Antibody Fv variants against a RelE/ParE family toxin

The target is a RelE/ParE family toxin from a type II toxin-antitoxin system: MFNLELSPDAFKFLKKSTKEVVSRVMNKIDKLREEPFPSDVKRIVNRKEKIFRVRVGDYRIQYIVDQTKNTIIISQIAKRARAY

The starting binder is an antibody Fv: VH: QVQLQQSGPRLVRPSQTLSLTCAISGDSVTTQYVYWSWIRQSPSRGLEWLGRTFYLLRWDDDYAVSVKSRITVNPDTSRNQFTLQLNSVTPEDTALYYCARLPYRLQTFSGFFDYWGQGTLVTVSS VL: QSALTQPASVSGSPGQSITISCTGTSSDVGDDSYVSWYQQHPDKAPKVLLYEDSKRYSGVSSRFSGSKSGNTASLTISGLQAEDQADYHCSSEISSDYIVFGGGTKLTVL

Predicted structure:
């Protein structure tokens, strides 16, 4: 089971969220700590870092997996942009 | 086991600055997701939260509206402590002052004051 | 003046149950907030009893229980004992990181 770190932006987002949003997002994050590469994961191509993304309802979670420290680092949580 | 030890003067004159220190053992003032807070208690107002400092990559502070213009909470990482400074005090600032630790629970994003200092009774009078 | 309203005092006899209320606005006590409860004996710092409305802190007797309905949180103490005589405070985190306490309730064990 991976350790968890939140960026300042992710922390602030969750702090301002309703209990429902916190519960849904944190439940998804807990599943990522057990399996960091679920079937719905997307990789954001980046020359310097491997950034992964998953969705929870209207929200997206971006994260990094540091396997050397057994840690998932949540870099951003944001409401999804509307599709066209 | 976390312990919070308070120190500072117990008598302050009106218009001066009230300064108190809270020394931390068993934890670090830079522990992530932990609010380091000041709370005061008086017979007329009960428990009153004053403000806190918080470290997550950088220091972030927040203060109660009632004292926001006069208060600063400063961390001191080298001494593993944090301080309260309350400027321009009046006799209405006479109270028993506590420091307290509030660790945020990430699963629910909620917290509670789990460790408190011993309290410092500060009297503001001429 | 506290944003959370508690009765000033309650009393009960050993072995009885009592309930202390903590009432606020929907933002202070309602569905999107969490209430904590603290016990304070004379000349001592408060100690946490309950958090997240009803969860007991480590080592707290199961005689202490909590609930929340509407805009009112409740602390119930069953099987009252002399050592339960103390002040009891509720607290909530009000919007944008402000924390508020109730006015406190003095419990007298008769």
């Amino acid at each position: 089971m991976f350790n968890l770190e939140l960026s300042p932006d992710a922390f602030k987002f969750l702090k301002k969220s309703t209990k429902e949003v916190v519960s849904r997002v944190m439940n998804k994050i807990d599943k990522l700590r057990e399996e960091p590469f679920p079937s719905d994961v997307k990789r954001i191509v980046n020359r310097k870092e491997k950034i992964f993304r998953v969705r929870v309802g209207d929200y997206r979670i971006q994260y990094i997996v540091d396997q050397t420290k057994n840690t998932i680092i949540i870099s951003q949580i944001a409401k999804r942009a509307r599709a066209y | 086991q976390v312990q919070l030890q308070q120190s500072g003067p117990r008598l302050v004159r009106p218009s001066q600055t009230l300064s108190l220190t809270c020394a931390i053992s068993g934890d670090s003032v830079t522990t992530q997701y932990v609010y380091w807070s000041w709370i005061r208690q008086s017979p007329s107002r009960g428990l009153e939260w004053l403000g806190r400092t918080f470290y997550l990559l950088r220091w972030d502070d927040d203060y109660a509206v009632s004292v926001k213009s006069r208060i600063t909470v400063n961390p001191d990482t080298s001494r593993n402590q944090f301080t309260l400074q309350l400027n321009s005090v009046t006799p209405e600032d006479t109270a028993l002052y506590y420091c307290a630790r509030l660790p945020y629970r990430l699963q629910t994003f909620s917290g509670f004051f789990d460790y408190w200092g011993q309290g410092t009774l500060v009297t503001v009078s001429s | 003046q506290s944003a959370l309203t508690q009765p000033a005092s309650v009393s009960g006899s050993p072995g009885q149950s009592i309930t202390i209320s903590c009432t606020g606005t929907s933002s202070d006590v309602g569905d999107d907030s969490y209430v904590s409860w603290y016990q304070q004996h004379p000349d001592k710092a408060p100690k946490v009893l309950l958090y997240e409305d009803s969860k007991r802190y480590s080592g707290v007797s199961s005689r202490f229980s909590g609930s929340k309905s509407g805009n009112t949180a409740s602390l119930t103490i069953s099987g009252l004992q002399a050592e339960d005589q103390a002040d009891y405070h509720c607290s909530s985190e009000i919007s944008s990181d402000y924390i508020v306490f109730g006015g406190g309730t003095k419990l007298t064990v008769l």

The site centres on a hydrophobic patch formed by target L6, on a strand, and the helical residues P8, F11, L14 and V22. The heavy-chain loops cover this patch, both chains meet at target K15, and light-chain CDR-L1 lies along target T18 and K19. Residues are numbered sequentially along each chain, not by an antibody convention.

All structures and binding effects described here are computed, and experiments would be needed to confirm them. Each step mutates the best design so far, called the parent, and is compared with it.

The first step combines heavy-chain F54V with light-chain Y34F, and computed binding is about the same. Heavy-chain F54 rests against target F11, a contact the shorter valine does not maintain. Light-chain F34 lies against target K19 as the tyrosine does, which suggests that the hydroxyl is dispensable, although the two mutations could mask each other. The starting design remains the parent.

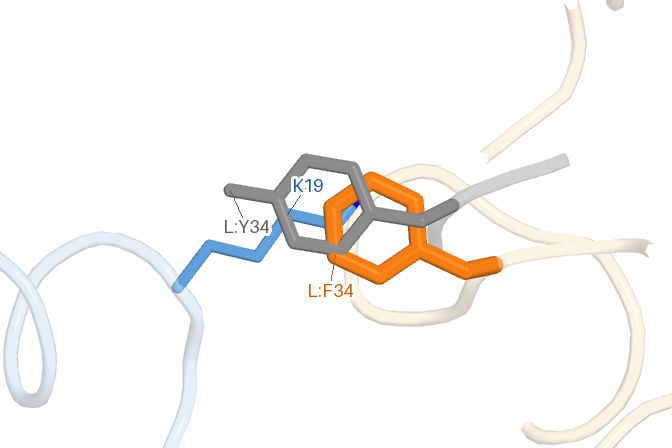
Light-chain Y34F beside target K19, with the old side chain in gray, the new one in orange and the target in blue. Dashes in these pictures mark polar contacts in a single prediction; the text follows the consensus of the predictions, so the two can differ.

Heavy-chain Q32K also leaves computed binding essentially unchanged. The glutamine has no stable contact with the target, whereas the lysine reaches target E5 and forms a salt bridge. Other contacts appear too, including a hydrogen bond from heavy-chain Y33 to the backbone of target L4. The charge pair may only repay the cost of displacing water, and the mutation is not kept.

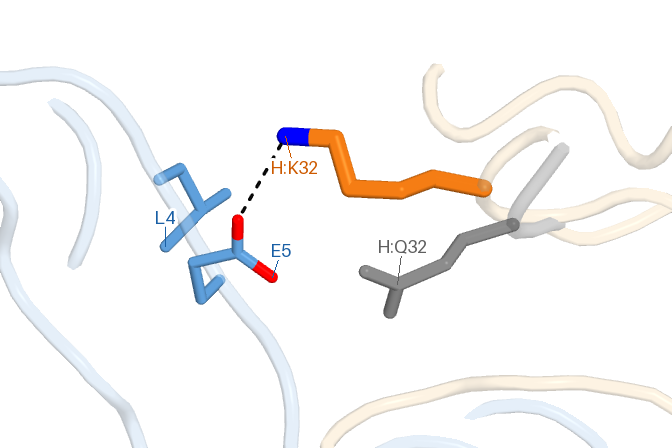
Heavy-chain Q32K with target L4 and E5.

Light-chain S33N is predicted to bind about as well as the parent and is set aside. Both serine and asparagine hydrogen-bond to target K19 through their backbone, so the side chain probably matters little to this contact. New contacts between light-chain S96 and target K15 bring no evident benefit.

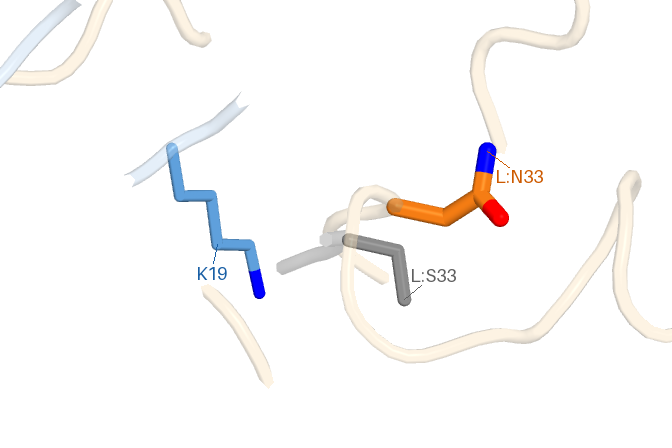
Light-chain S33N next to target K19.

With heavy-chain F109I, computed binding goes up. This CDR-H3 phenylalanine sits among target L6, F11, L14, K15 and V22, and isoleucine retains all of these except L6. Heavy-chain F54 also loses its contact with target F11. The contacts alone do not explain the gain, but a compact aliphatic side chain may fit this hydrophobic surface with less strain than a rigid ring. The variant becomes the parent.

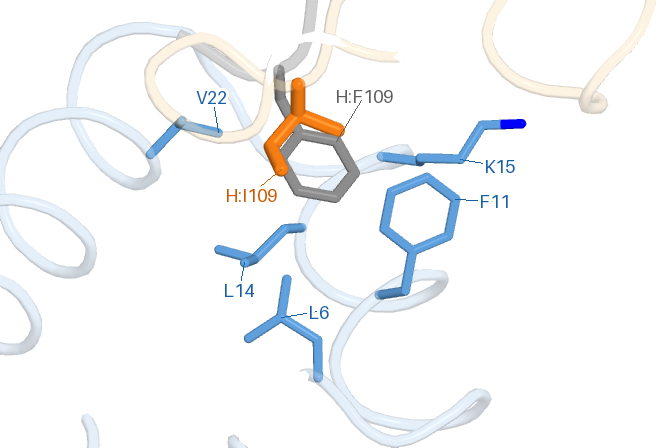
Heavy-chain F109I among target L6, F11, L14, K15 and V22.

Heavy-chain F54L is predicted to bind better and is carried forward as well. In the parent, this CDR-H2 phenylalanine no longer holds a consistent contact with the target, and leucine restores the one with target F11. Leucine plausibly combines more reach than valine with more adaptability than phenylalanine, though the valine comparison involves a different parent and a second mutation.

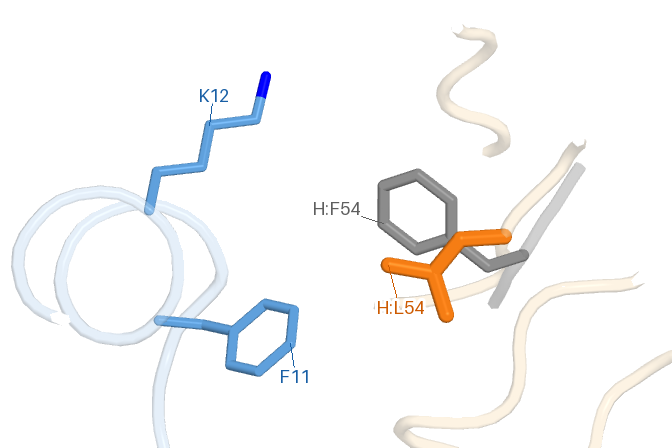
Heavy-chain F54L with target F11 and K12.

Light-chain Y34T makes computed binding go down, so the tyrosine stays. Its ring lies against target K19, while threonine only grazes that residue. A lysine has a long hydrocarbon stem beneath its charge, and a flat ring probably covers that stem better than a short polar side chain can.

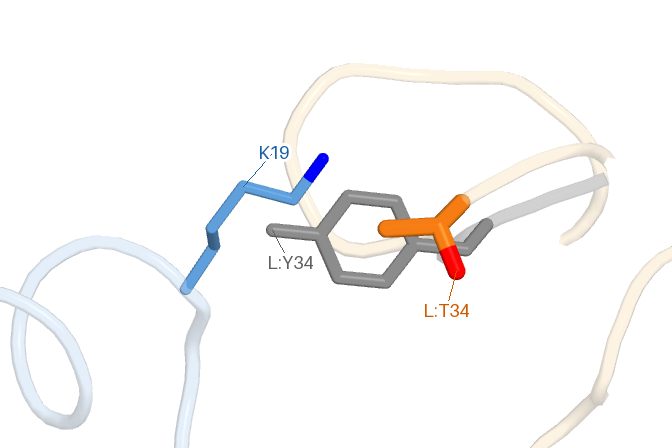
Light-chain Y34T beside target K19.

The heavy-chain L56T variant is predicted to bind worse and is dropped. Leucine at this CDR-H2 position presses against both target P8 and F11, whereas threonine makes only glancing contact with target L6 and P8. The likely cost is the loss of nonpolar cover over the proline and phenylalanine rings, neither of which offers a good partner for a hydroxyl.

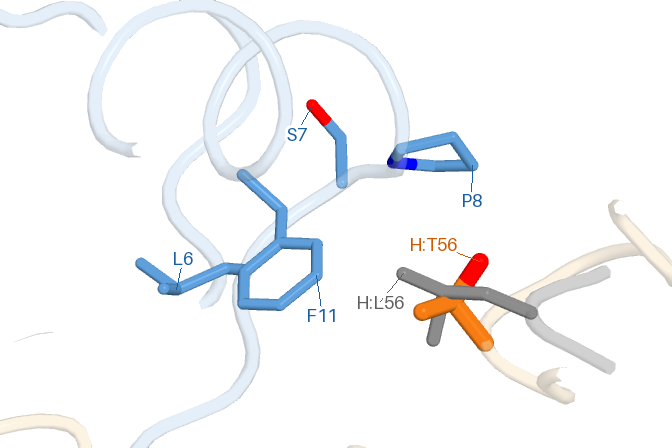
Heavy-chain L56T with target L6, S7, P8 and F11.

Heavy-chain I109F returns the starting residue to this position, and computed binding goes down. The isoleucine in this parent contacts target L14, K15 and V22. Phenylalanine adds target L6 and F11, but the salt bridge between light-chain D53 and target K19 is lost. The larger ring may shift how the Fv sits, so touching more residues need not mean a better fit. Isoleucine is retained, being favored with either phenylalanine or leucine at heavy-chain position 54.

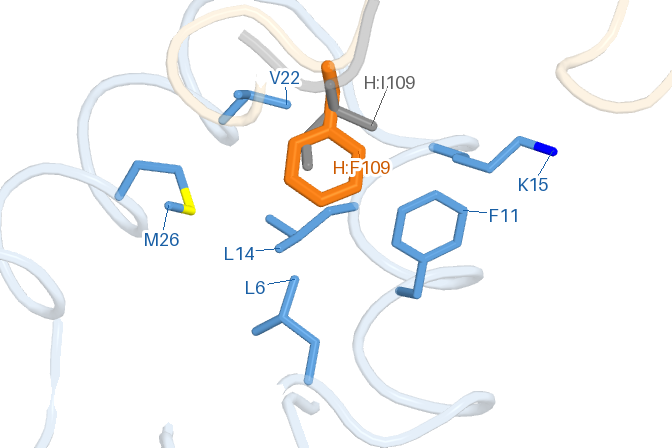
Heavy-chain I109F among target L6, F11, L14, K15, V22 and M26.

Light-chain S95G has no clear effect on computed binding. This CDR-L3 serine makes no lasting contact with the target, and glycine only brushes target K15. Little seems to be lost or gained by removing the side chain, and the parent is unchanged.

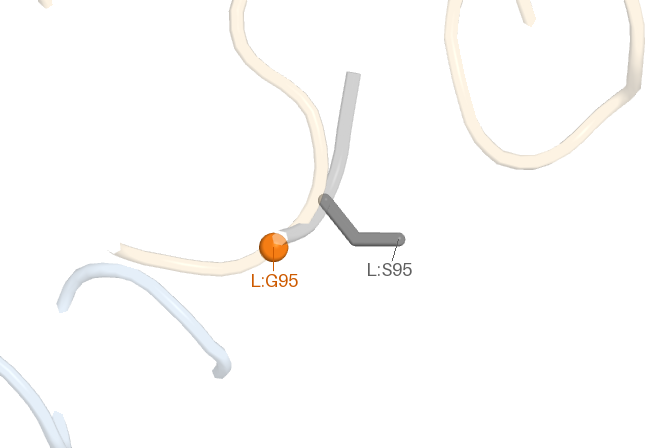
Light-chain S95G, with no target residue near enough to be drawn.

With heavy-chain I109V, computed binding holds level. Valine keeps the isoleucine's contacts with target L14, K15 and V22 and also meets target F11. Both side chains are nonpolar and branched at the beta carbon, supporting the inference that this spot suits a compact aliphatic group better than an aromatic one. The parent keeps isoleucine.

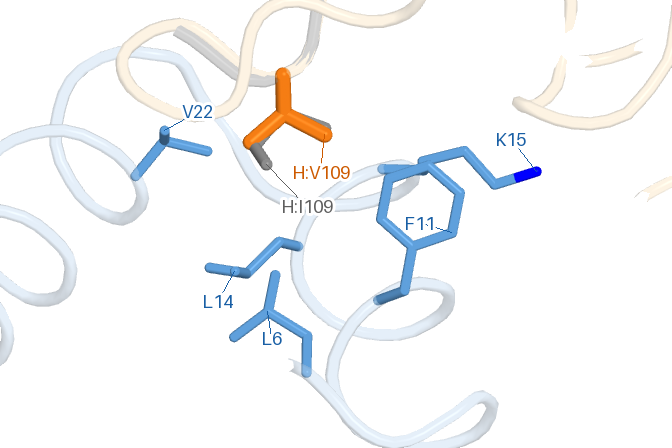
Heavy-chain I109V among target L6, F11, L14, K15 and V22.

Light-chain D97Y is predicted to bind much like the parent and is not adopted. The aspartate forms a salt bridge with target K15, while tyrosine finds no regular partner. Elsewhere, heavy-chain D60 loses its salt bridge with target K12 and heavy-chain L106 settles against target L6. Either these charge pairs contribute little, or the added hydrophobic contact offsets their loss.

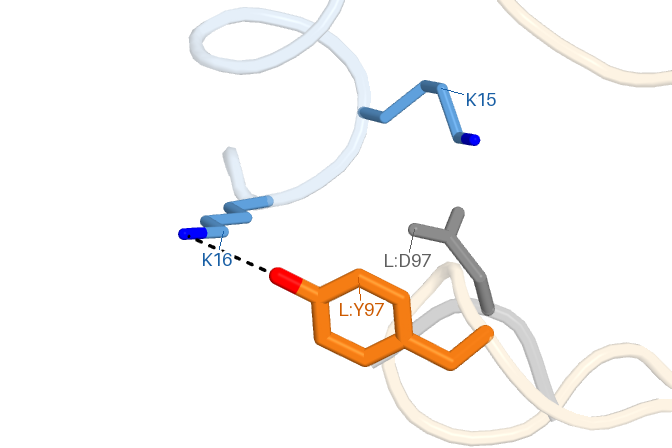
Light-chain D97Y with target K15 and K16.

When heavy-chain L106H is paired with light-chain Y34W, computed binding goes down sharply. Heavy-chain L106 sits loosely against target L4, L6, F11 and M26, and histidine keeps only faint contact with L4 and M26. Light-chain W34 still lies against target K19. Among other shifts, heavy-chain L57 moves from target P8 to E5, and heavy-chain R52 comes near the similarly charged target K12. A polar ring in hydrophobic surroundings could be responsible, as could the bulk of tryptophan, and this step cannot separate them. Neither is kept.

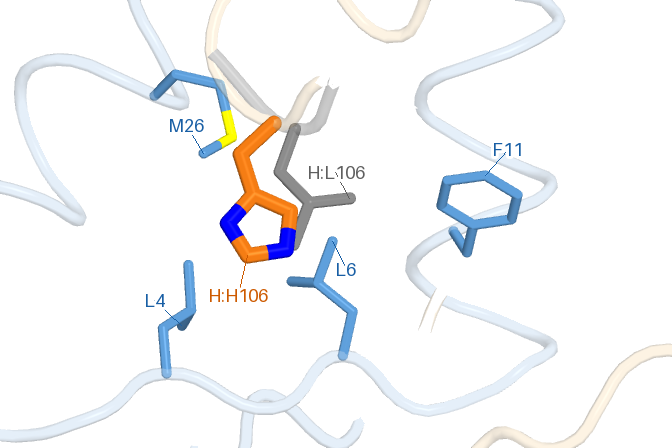
Heavy-chain L106H with target L4, L6, F11 and M26.

Light-chain S95G and S96G together give a variant that is predicted to bind better. Neither serine engages the target consistently in the parent. After mutation, light-chain G96 makes a backbone hydrogen bond to target K15 and light-chain G95 skims target K15 and K16, while the salt bridge from heavy-chain D60 to target K12 is lost. Because S95G alone is neutral in the same parent, the gain appears to need S96G, by itself or with its neighbour. Glycine permits backbone angles that serine disfavors, which may let the loop approach the helix. Both mutations enter the parent.

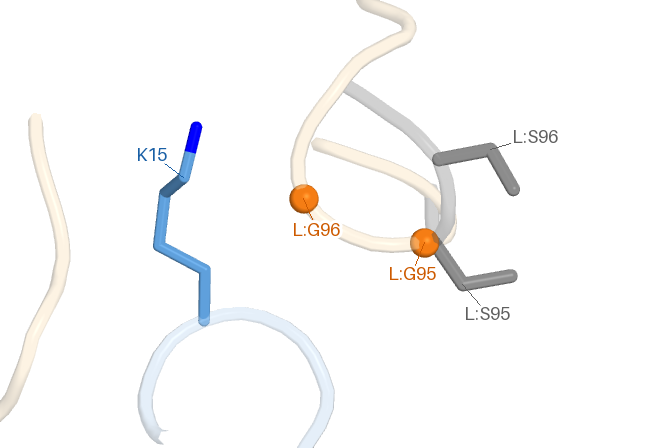
Light-chain S95G and S96G near target K15, with the old binder superposed on the new pose.

The next step introduces heavy-chain L57Y and D60H, and computed binding goes up. Tyrosine preserves the leucine's contact with target P8 and adds a hydrogen bond to target E5. Histidine replaces an aspartate that has no persistent contact in this parent and also leans on target P8, while heavy-chain R58 leaves that proline. Aromatic rings often associate well with proline, so enclosing it and bonding to the nearby strand may both help. The two mutations are carried forward together, with their separate contributions unknown.

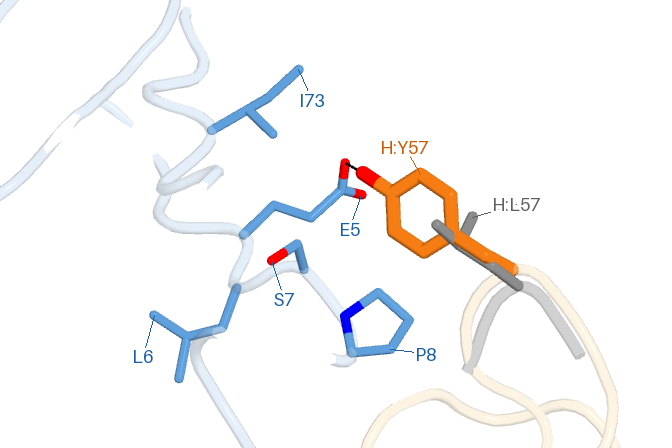
Heavy-chain L57Y with target E5, L6, S7, P8 and I73.

A variant carrying heavy-chain Q107L and light-chain Y34P is predicted to bind far worse and is discarded. Heavy-chain position 107 stays at the fringe of target V22 and M26, with leucine also brushing target D30. The light-chain proline gives up the tyrosine's contact with target K19, and the backbone hydrogen bonds from light-chain D31 and S33 to that lysine disappear. Heavy-chain L106 also loses its hold on target L6. Distortion of CDR-L1 by proline is a plausible cause, but a contribution from the leucine cannot be excluded.

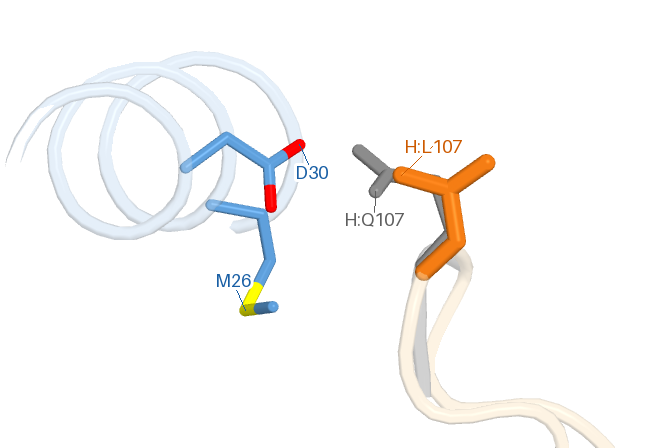
Heavy-chain Q107L with target M26 and D30.

Heavy-chain Q107K leaves computed binding about where it is. Glutamine has marginal contact with target V22 and M26, and lysine has it only with M26, forming no salt bridge. The contact between heavy-chain L106 and target L6 again slips, here without an evident penalty. Heavy-chain position 107 appears peripheral, and the glutamine stays.

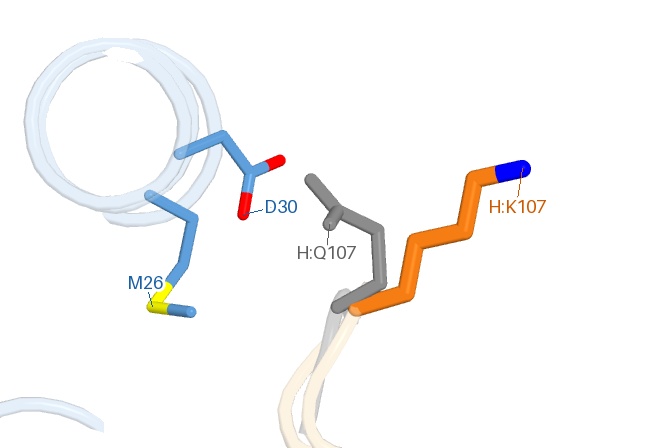
Heavy-chain Q107K beside target M26 and D30.

With heavy-chain Y35T and H60A, computed binding goes down. Threonine loses the tyrosine's hydrogen bond to target K15, and alanine loses the histidine's contact with target P8. Heavy-chain L106 also comes away from target L6. Salt bridges form from light-chain E93 to target K15 and from light-chain D97 to target K16, and heavy-chain I109 meets target F11, but these apparently do not compensate. Either shortened side chain could account for the decline, and neither mutation is kept.

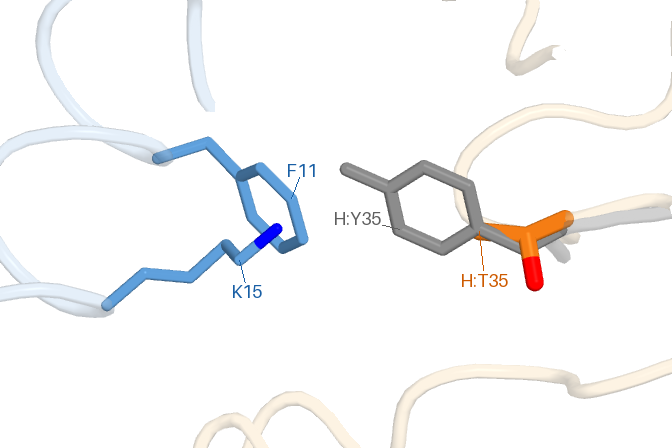
Heavy-chain Y35T with target F11 and K15.

The best design overall carries heavy-chain F54L, L57Y, D60H and F109I with light-chain S95G and S96G. It is predicted to bind far better than the starting Fv, and its interface is modelled with confidence.

Its sequence is: VH: QVQLQQSGPRLVRPSQTLSLTCAISGDSVTTQYVYWSWIRQSPSRGLEWLGRTLYLYRWHDDYAVSVKSRITVNPDTSRNQFTLQLNSVTPEDTALYYCARLPYRLQTISGFFDYWGQGTLVTVSS VL: QSALTQPASVSGSPGQSITISCTGTSSDVGDDSYVSWYQQHPDKAPKVLLYEDSKRYSGVSSRFSGSKSGNTASLTISGLQAEDQADYHCSSEIGGDYIVFGGGTKLTVL

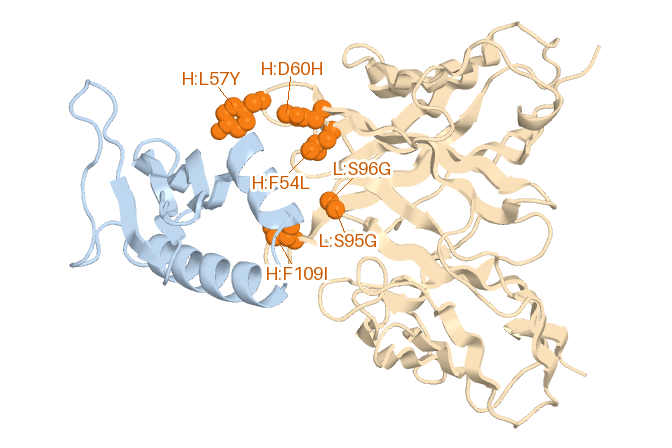
The whole final complex, with the target in pale blue, the binder in pale orange and the side chains that differ from the start as orange spheres.

Against this target, the predictions favor well-fitted nonpolar side chains over the hydrophobic patch. These are isoleucine or valine at heavy-chain 109 against target L14, K15 and V22, and leucines at heavy-chain 54 and 56 against target F11. Tyrosine and histidine at heavy-chain 57 and 60 are favored as a pair around target P8, with the tyrosine bonding to target E5. Heavy-chain Y33, Y104 and L106 complete the modelled cover of target L6 and F11, although none is varied alone.

At the target lysines, the predictions favor hydrogen bonds and close cover. Target K19 is held by the CDR-L1 backbone, a salt bridge from light-chain D53 and a ring at light-chain 34, either tyrosine or possibly phenylalanine. Target K15 is met by heavy-chain Y35 and by the CDR-L3 backbone, with glycines at light-chain 95 and 96. Adding a salt bridge at heavy-chain 32 or removing one at light-chain 97 makes little computed difference. The predictions argue against phenylalanine at heavy-chain 109 and threonine at heavy-chain 56 or light-chain 34. On the evidence of paired mutations only, they also caution against histidine at heavy-chain 106, tryptophan or proline at light-chain 34, and shortening heavy-chain 35 and 60.